# Nanobody variants against a TACK group nucleotidyltransferase domain-containing protein

The target is a nucleotidyltransferase domain-containing protein from the TACK group: MSPWHLGVLTMPLRSLNGLRELFLRRRAELIKRQDELFSEFTRKITCKYRKCSIVLFGSRARGTHVSYSDYDVAVIFEKISDGFKLIEELRRLKPRGFSLDLIVFELKDLEDPLVKKMLSDCVILYDALKVSNILEKKINK

The starting nanobody, numbered sequentially along its chain, is: QLQLVESGGGLVQAGGSMRLSCAASRNIISGYMGWHRQAPGKQRELVAKIYNGYTDYADSVKGRFTISRDNTKNTVYLQMNSLKVEDTAVYYCAAQTFSGDADYWGQGTQVTVSS

In silico complex, binder last:
Amino acid sequence: MSPWHLGVLTMPLRSLNGLRELFLRRRAELIKRQDELFSEFTRKITCKYRKCSIVLFGSRARGTHVSYSDYDVAVIFEKISDGFKLIEELRRLKPRGFSLDLIVFELKDLEDPLVKKMLSDCVILYDALKVSNILEKKINK
Amino acid sequence: QLQLVESGGGLVQAGGSMRLSCAASRNIISGYMGWHRQAPGKQRELVAKIYNGYTDYADSVKGRFTISRDNTKNTVYLQMNSLKVEDTAVYYCAAQTFSGDADYWGQGTQVTVSS
Repeated sequence: MSPWHLGVLTMPLRSLNGLRELFLRRRAELIKRQDELFSEFTRKITCKYRKCSIVLFGSRARGTHVSYSDYDVAVIFEKISDGFKLIEELRRLKPRGFSLDLIVFELKDLEDPLVKKMLSDCVILYDALKVSNILEKKINK
Repeated sequence: QLQLVESGGGLVQAGGSMRLSCAASRNIISGYMGWHRQAPGKQRELVAKIYNGYTDYADSVKGRFTISRDNTKNTVYLQMNSLKVEDTAVYYCAAQTFSGDADYWGQGTQVTVSS
């Protein structure tokens, strides 16, 4: 029927070092692939929406994340006319293979103390709106 | 895990008003959230949705229902005015991830509109 129901010892047993090495290699490949997919996503956004800023926040921005942590992303626009249409368009740009938590803001939302707290440890990935001045962060840090 | 708990349902006369609340166990500022309802013998239907400051409604409730959010309290509301007997249903709060891979549902709260 299927090799997926392999009995005891039909596959070679690996040493403890060999199993550890395989695990580490697979984890590294997963991490690299996720970062590539995330970069592809942000590039698609900037190609479609020239006048925006993109900010990474949360554990990945702080460097405290694990391999399966969400990419927490804010995309900032000067004005948004139809938020549900915009979210659907952004969703269509996302490739599979990484966990994403995305919110859109208008530029004025950066004055809200809850938003400021949310973005306090952010990394600015793209900054056509110059939100770096408002958030007091450097581009490409 | 996100947990959602609805409250505020009950019995109300037609023409009356009622406000439902949905308390979330964590921050919902980035949440794509909505209210659904299921009347006896019918399929569950989306009634109202909110994302950030943007809202949308089913045609049957436009002008009568208002969805809102208080991020400081991690709570979503449904203000229901000019209630009709046909609004009688169990109302569920729901949240969806940005990717649409997972839905979180509350336990539901009964709303009964009497003539």

All structures and binding effects described here come from prediction rather than measurement.

1. With K49Y, the binder's hold on the target is predicted to loosen sharply. The binder's Lys49, in CDR2, rests against Phe84 on a target helix, whereas the tyrosine variant cannot be placed reliably. A rigid ring may be too bulky for this spot. The starting design is retained.

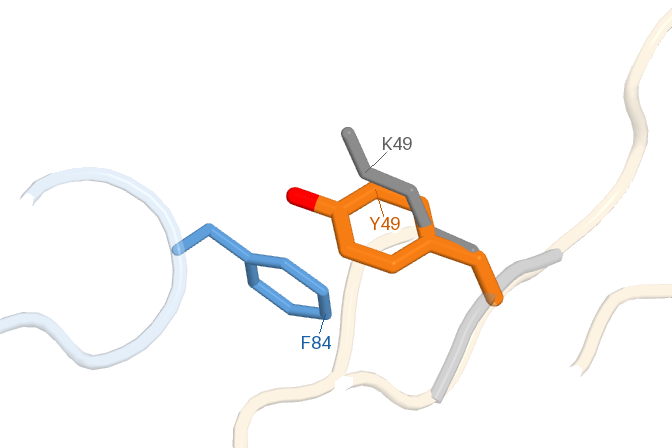
K49Y beside target Phe84, overlaid on the earlier pose, with the old side chain gray, the new one orange and target residues blue. In every panel, a dashed line is a polar contact in that particular model; the text goes by what most predictions agree on, which may be fewer bonds.

2. In simulations, the S30T and F98R variant is computed to bind far less favorably than the starting design. Ser30 in CDR1 hydrogen-bonds to target Asp101, and Phe98 in CDR3 nestles among target Ile87, Leu90, Arg91, Leu100 and Leu102. The variant yields no dependable complex and is dropped. A positive charge plausibly suits this largely nonpolar pocket poorly, although the threonine could also contribute.

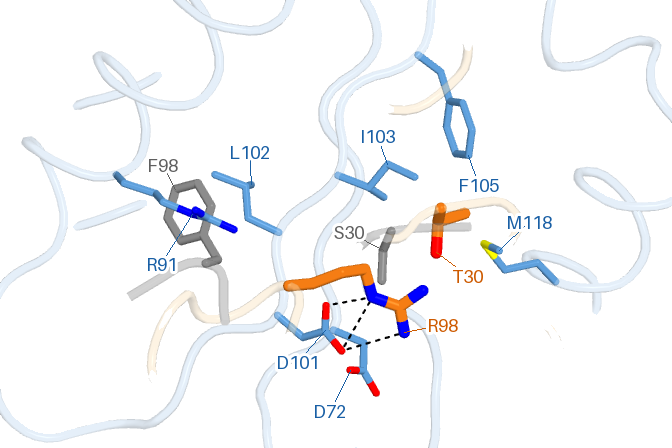
S30T and F98R, with target residues including Arg91, Asp101 and Leu102.

3. G53R is classified by prediction as affinity-enhancing. Gly53 in CDR2 has no lasting contact, while arginine reaches target Asp109 to form a salt bridge. In this background, the attraction seems to outweigh repulsion from nearby target Lys108. Elsewhere, binder Phe98 gains target Lys94, and binder Tyr32 loses target Arg91. G53R is carried forward.

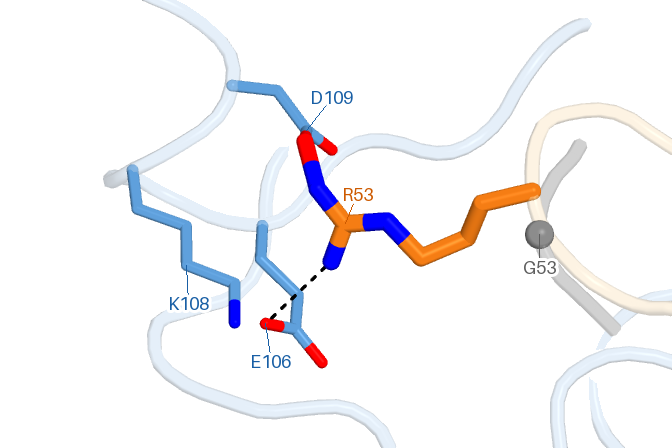
G53R with target Glu106, Lys108 and Asp109.

4. Y51N with Y54F, both in CDR2, is expected to impair binding. The binder's Asn51 still touches target Phe84 and Ile87, but lacks the tyrosine's hydrogen bonds to the target backbone at Leu102 and Ile103. Binder Phe54 keeps the contacts with target Ile80, Gly83 and Phe84 and adds Val104. Asparagine may be too short to reach the strand, though the two effects are not separated. Neither edit is kept.

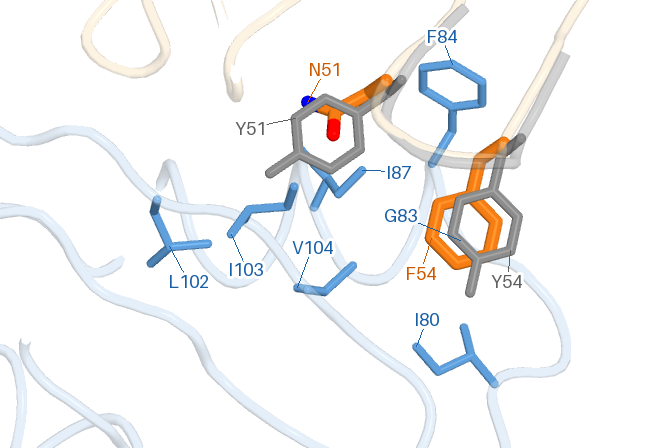
Y51N and Y54F, with target residues including Ile80, Phe84 and Leu102.

5. Assessed computationally, a binder carrying Y32W and K49I falls far short of the best design so far. In CDR1, Trp32 keeps the tyrosine's contacts with target Phe84 and Ile87 and adds Arg91. Binder Ile49 still meets target Phe84, while binder Phe98 loses target Lys94. These modest shifts do not explain so large a decline. Both edits are set aside.

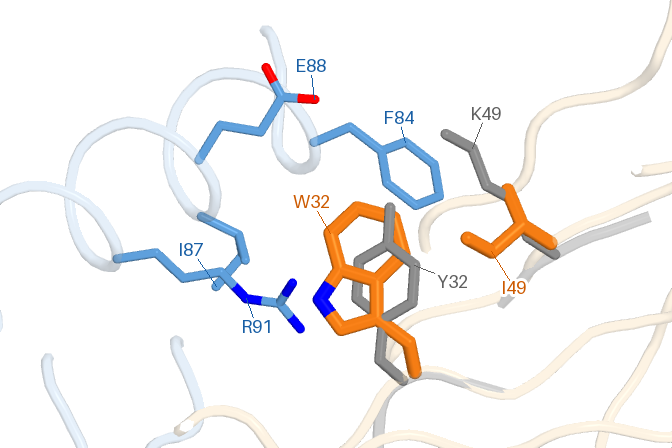
Y32W and K49I with target Phe84, Ile87, Glu88 and Arg91.

6. When Y51I and N52G are present, the modelled grip weakens greatly. The binder's Tyr51 and Asn52 hydrogen-bond to the backbone of the target strand from Leu102 to Val104. Neither replacement has a side chain able to do this, which may be why no convincing binding mode emerges. The original pair stays.

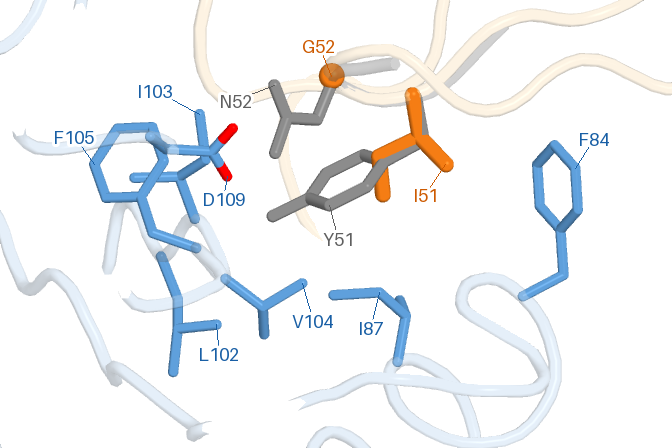
Y51I and N52G overlaid on the earlier pose, with target residues including Leu102, Ile103 and Val104.

7. In simulations of the complex, the Y54W variant is expected to bind about as favorably as the best design so far. Like tyrosine, the binder's tryptophan covers target Ile80, Gly83 and Phe84, and it also reaches Val104. Binder Tyr32 regains target Arg91, while binder Tyr51 stops packing against target Ile103. Gains and losses may cancel, and the edit is not adopted at this step.

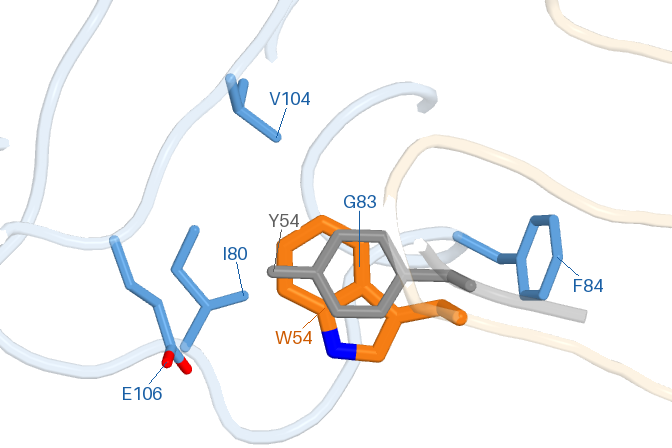
Y54W with target Ile80, Gly83, Phe84, Val104 and Glu106.

8. The combination of R53S and T55N is classed as reducing predicted affinity. The binder's Ser53 gives up the salt bridge to target Asp109 and finds no stable partner. CDR2 position 55 only grazes target Phe84 with either side chain, so losing arginine is the likelier cause, though it is not isolated. Both edits are discarded.

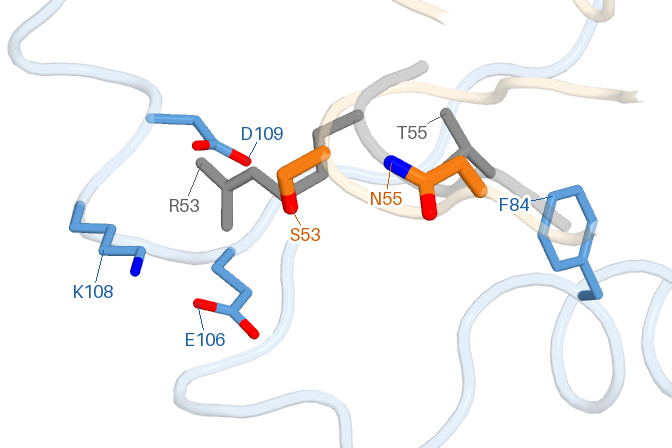
R53S and T55N with target Phe84, Glu106, Lys108 and Asp109.

9. R53H with F98L is predicted to impair binding. The binder's His53 merely brushes target Glu106 and Asp109, without a salt bridge. Binder Leu98 preserves the backbone hydrogen bond to target Arg91, but the phenylalanine's broad packing shrinks to target Leu102 alone. Either loss could matter, and a new hydrogen bond from binder Tyr54 to target Glu106 apparently cannot compensate. Neither edit is retained.

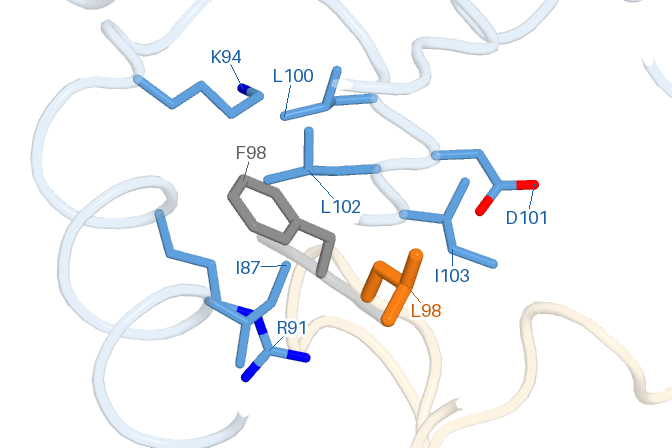
F98L with target residues including Ile87, Arg91, Leu100 and Leu102.

10. Evaluated with I29M and Y32I, both in CDR1, the modelled binder outperforms the best design so far. Binder Ile29 touches only target Met118, whereas the longer, flexible methionine also reaches Ile103, Phe105 and Leu114. Binder Ile32 keeps target Phe84 but loses Ile87. Elsewhere, binder Tyr54 gains a hydrogen bond to target Glu106, and binder Tyr51 loses its packing against target Ile103. Methionine's fuller coverage of a nonpolar patch is a plausible cause, but neither edit is tested alone. Both are carried forward with G53R.

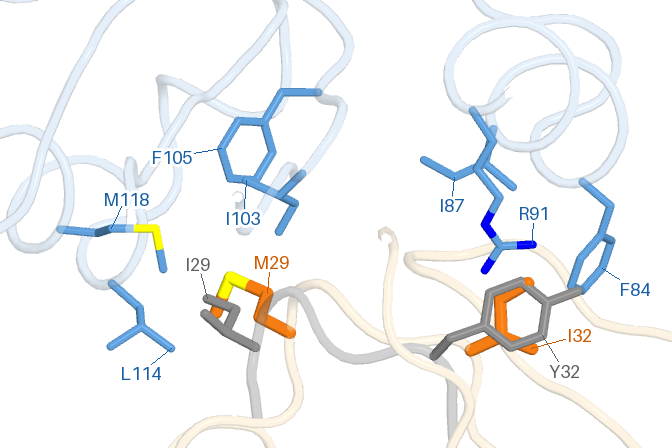
I29M and Y32I, with target residues including Phe84, Phe105, Leu114 and Met118.

11. With K49R and D56R in place, the predicted hold stays about the same. Binder Arg49 lies against target Phe84 as lysine does. In CDR2, Asp56 hardly meets that ring, while Arg56 packs against it and forms a salt bridge with target Asp82. Binder Met29 meanwhile loses target Phe105. The new ion pair may do little more than repay the cost of shedding water. The edits are not kept.

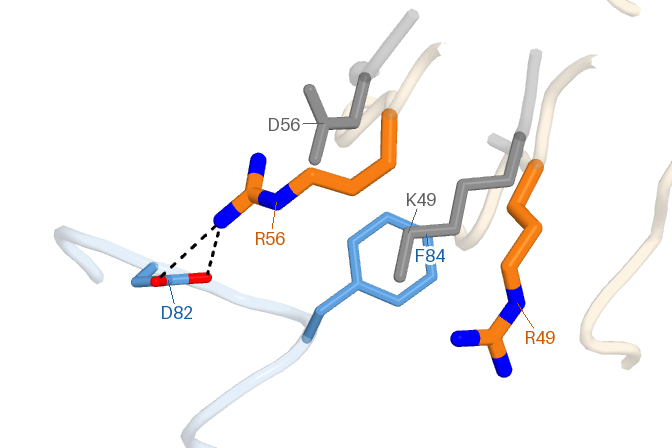
K49R and D56R with target Asp82 and Phe84.

12. In the simulated complex, the Y51W variant is predicted to bind less favorably than the best design so far. The binder's tryptophan retains target Phe84, Ile87 and Val104 and adds Gly83, but loses the tyrosine's hydrogen bond to the Val104 backbone. Binder Ile32 gains target Ile87, and binder Phe98 loses target Phe41. A well-placed hydroxyl appears to be worth more here than a larger ring, and tyrosine stays.

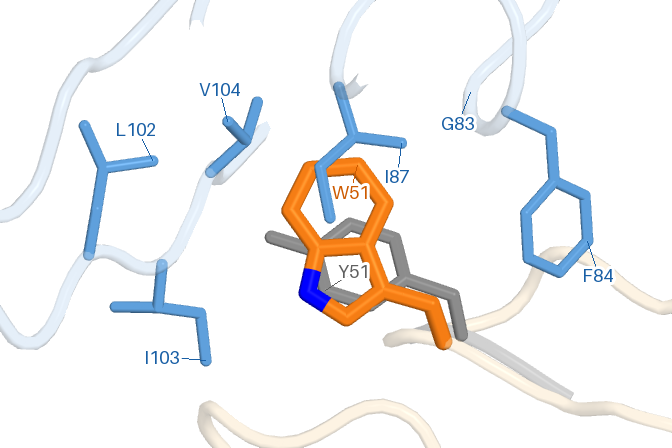
Y51W with target residues including Gly83, Phe84, Ile87 and Val104.

13. Y54W, now made alongside I29M and Y32I, is computed to be affinity-enhancing. The binder's tryptophan packs against the same target residues as tyrosine, Ile80, Gly83 and Phe84, and forfeits the hydrogen bond to Glu106. A broader ring may cover the surface over the glycine more fully, but the contacts do not explain the difference from step 7. The edit is carried forward.

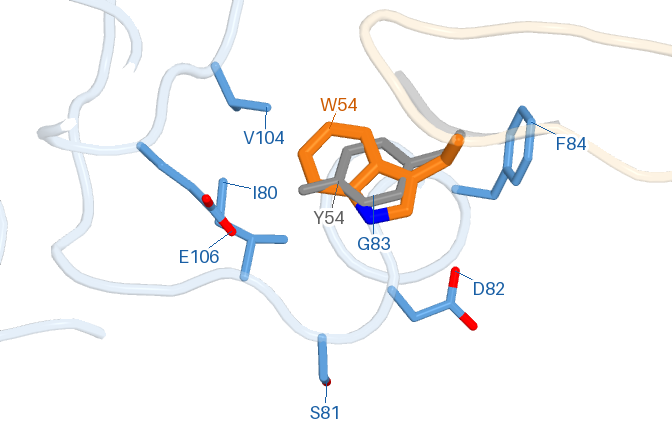
Y54W with target residues including Ile80, Gly83, Phe84 and Glu106.

14. W54R is expected to impair binding severely. The binder's arginine still touches target Ile80 and Phe84 and gains a salt bridge with Glu106, but it leaves Gly83. Glycine has no side chain and offers a flat patch of helix, which seems to suit an aromatic face better than a flexible, charged chain. Tryptophan is retained.

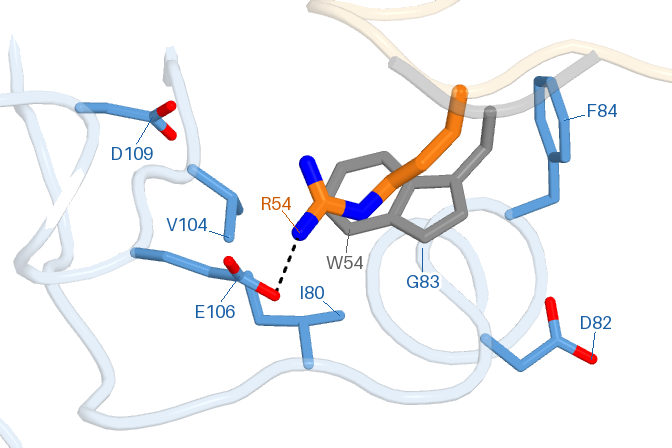
W54R with target residues including Ile80, Gly83, Phe84 and Glu106.

15. Assessed with R53G, the binder is predicted to perform much like the best design so far. Returning to glycine removes salt bridges with target Glu106 and Asp109, along with the like-charge approach to Lys108. The contacts do not show why arginine helps in step 3 yet is dispensable here, and its value may depend on the surrounding residues. The reversion is not adopted.

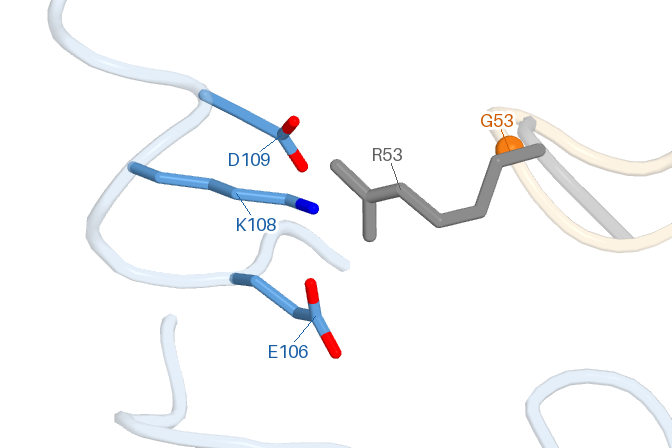
R53G with target Glu106, Lys108 and Asp109.

The best design overall carries I29M, Y32I, G53R and Y54W. Its interface is confidently modelled, and it is predicted to bind far better than the start.

Its sequence is: QLQLVESGGGLVQAGGSMRLSCAASRNIMSGIMGWHRQAPGKQRELVAKIYNRWTDYADSVKGRFTISRDNTKNTVYLQMNSLKVEDTAVYYCAAQTFSGDADYWGQGTQVTVSS

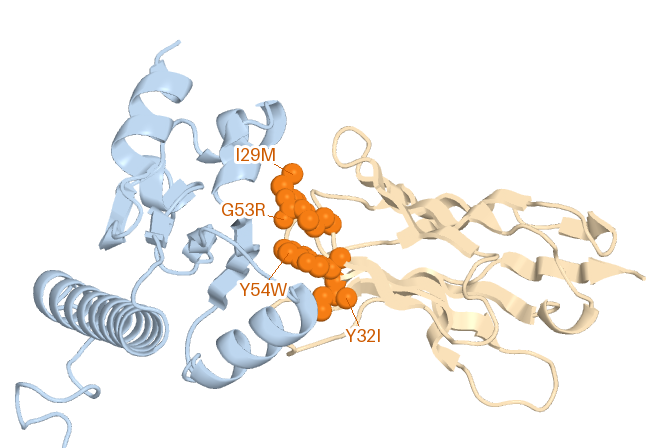
The whole final complex, with the target pale blue, the binder pale orange and side chains that differ from the start as orange spheres.

The predictions favor a binder that covers this target's nonpolar patches and hydrogen-bonds to its strand backbone. In CDR3, they favor phenylalanine at 98, filling the pocket around target Ile87, Leu90 and Leu102. In CDR2, they favor Tyr51 and Asn52 for bonding to the backbone of target Val104, and an aromatic ring at 54 over target Gly83. Tryptophan leads there once CDR1 carries Met29, reaching toward target Met118, together with Ile32 against target Phe84.

Added charge is less dependable: arginine at binder position 53 helps only in some backgrounds, and paired arginines at 49 and 56 bring no predicted gain. The single changes to avoid in the binder are tyrosine for Lys49, tryptophan at 51 and arginine at 54. Replacing Phe98, shortening Tyr51 and combining Y32W with K49I are also disfavored, although that evidence comes only from paired edits.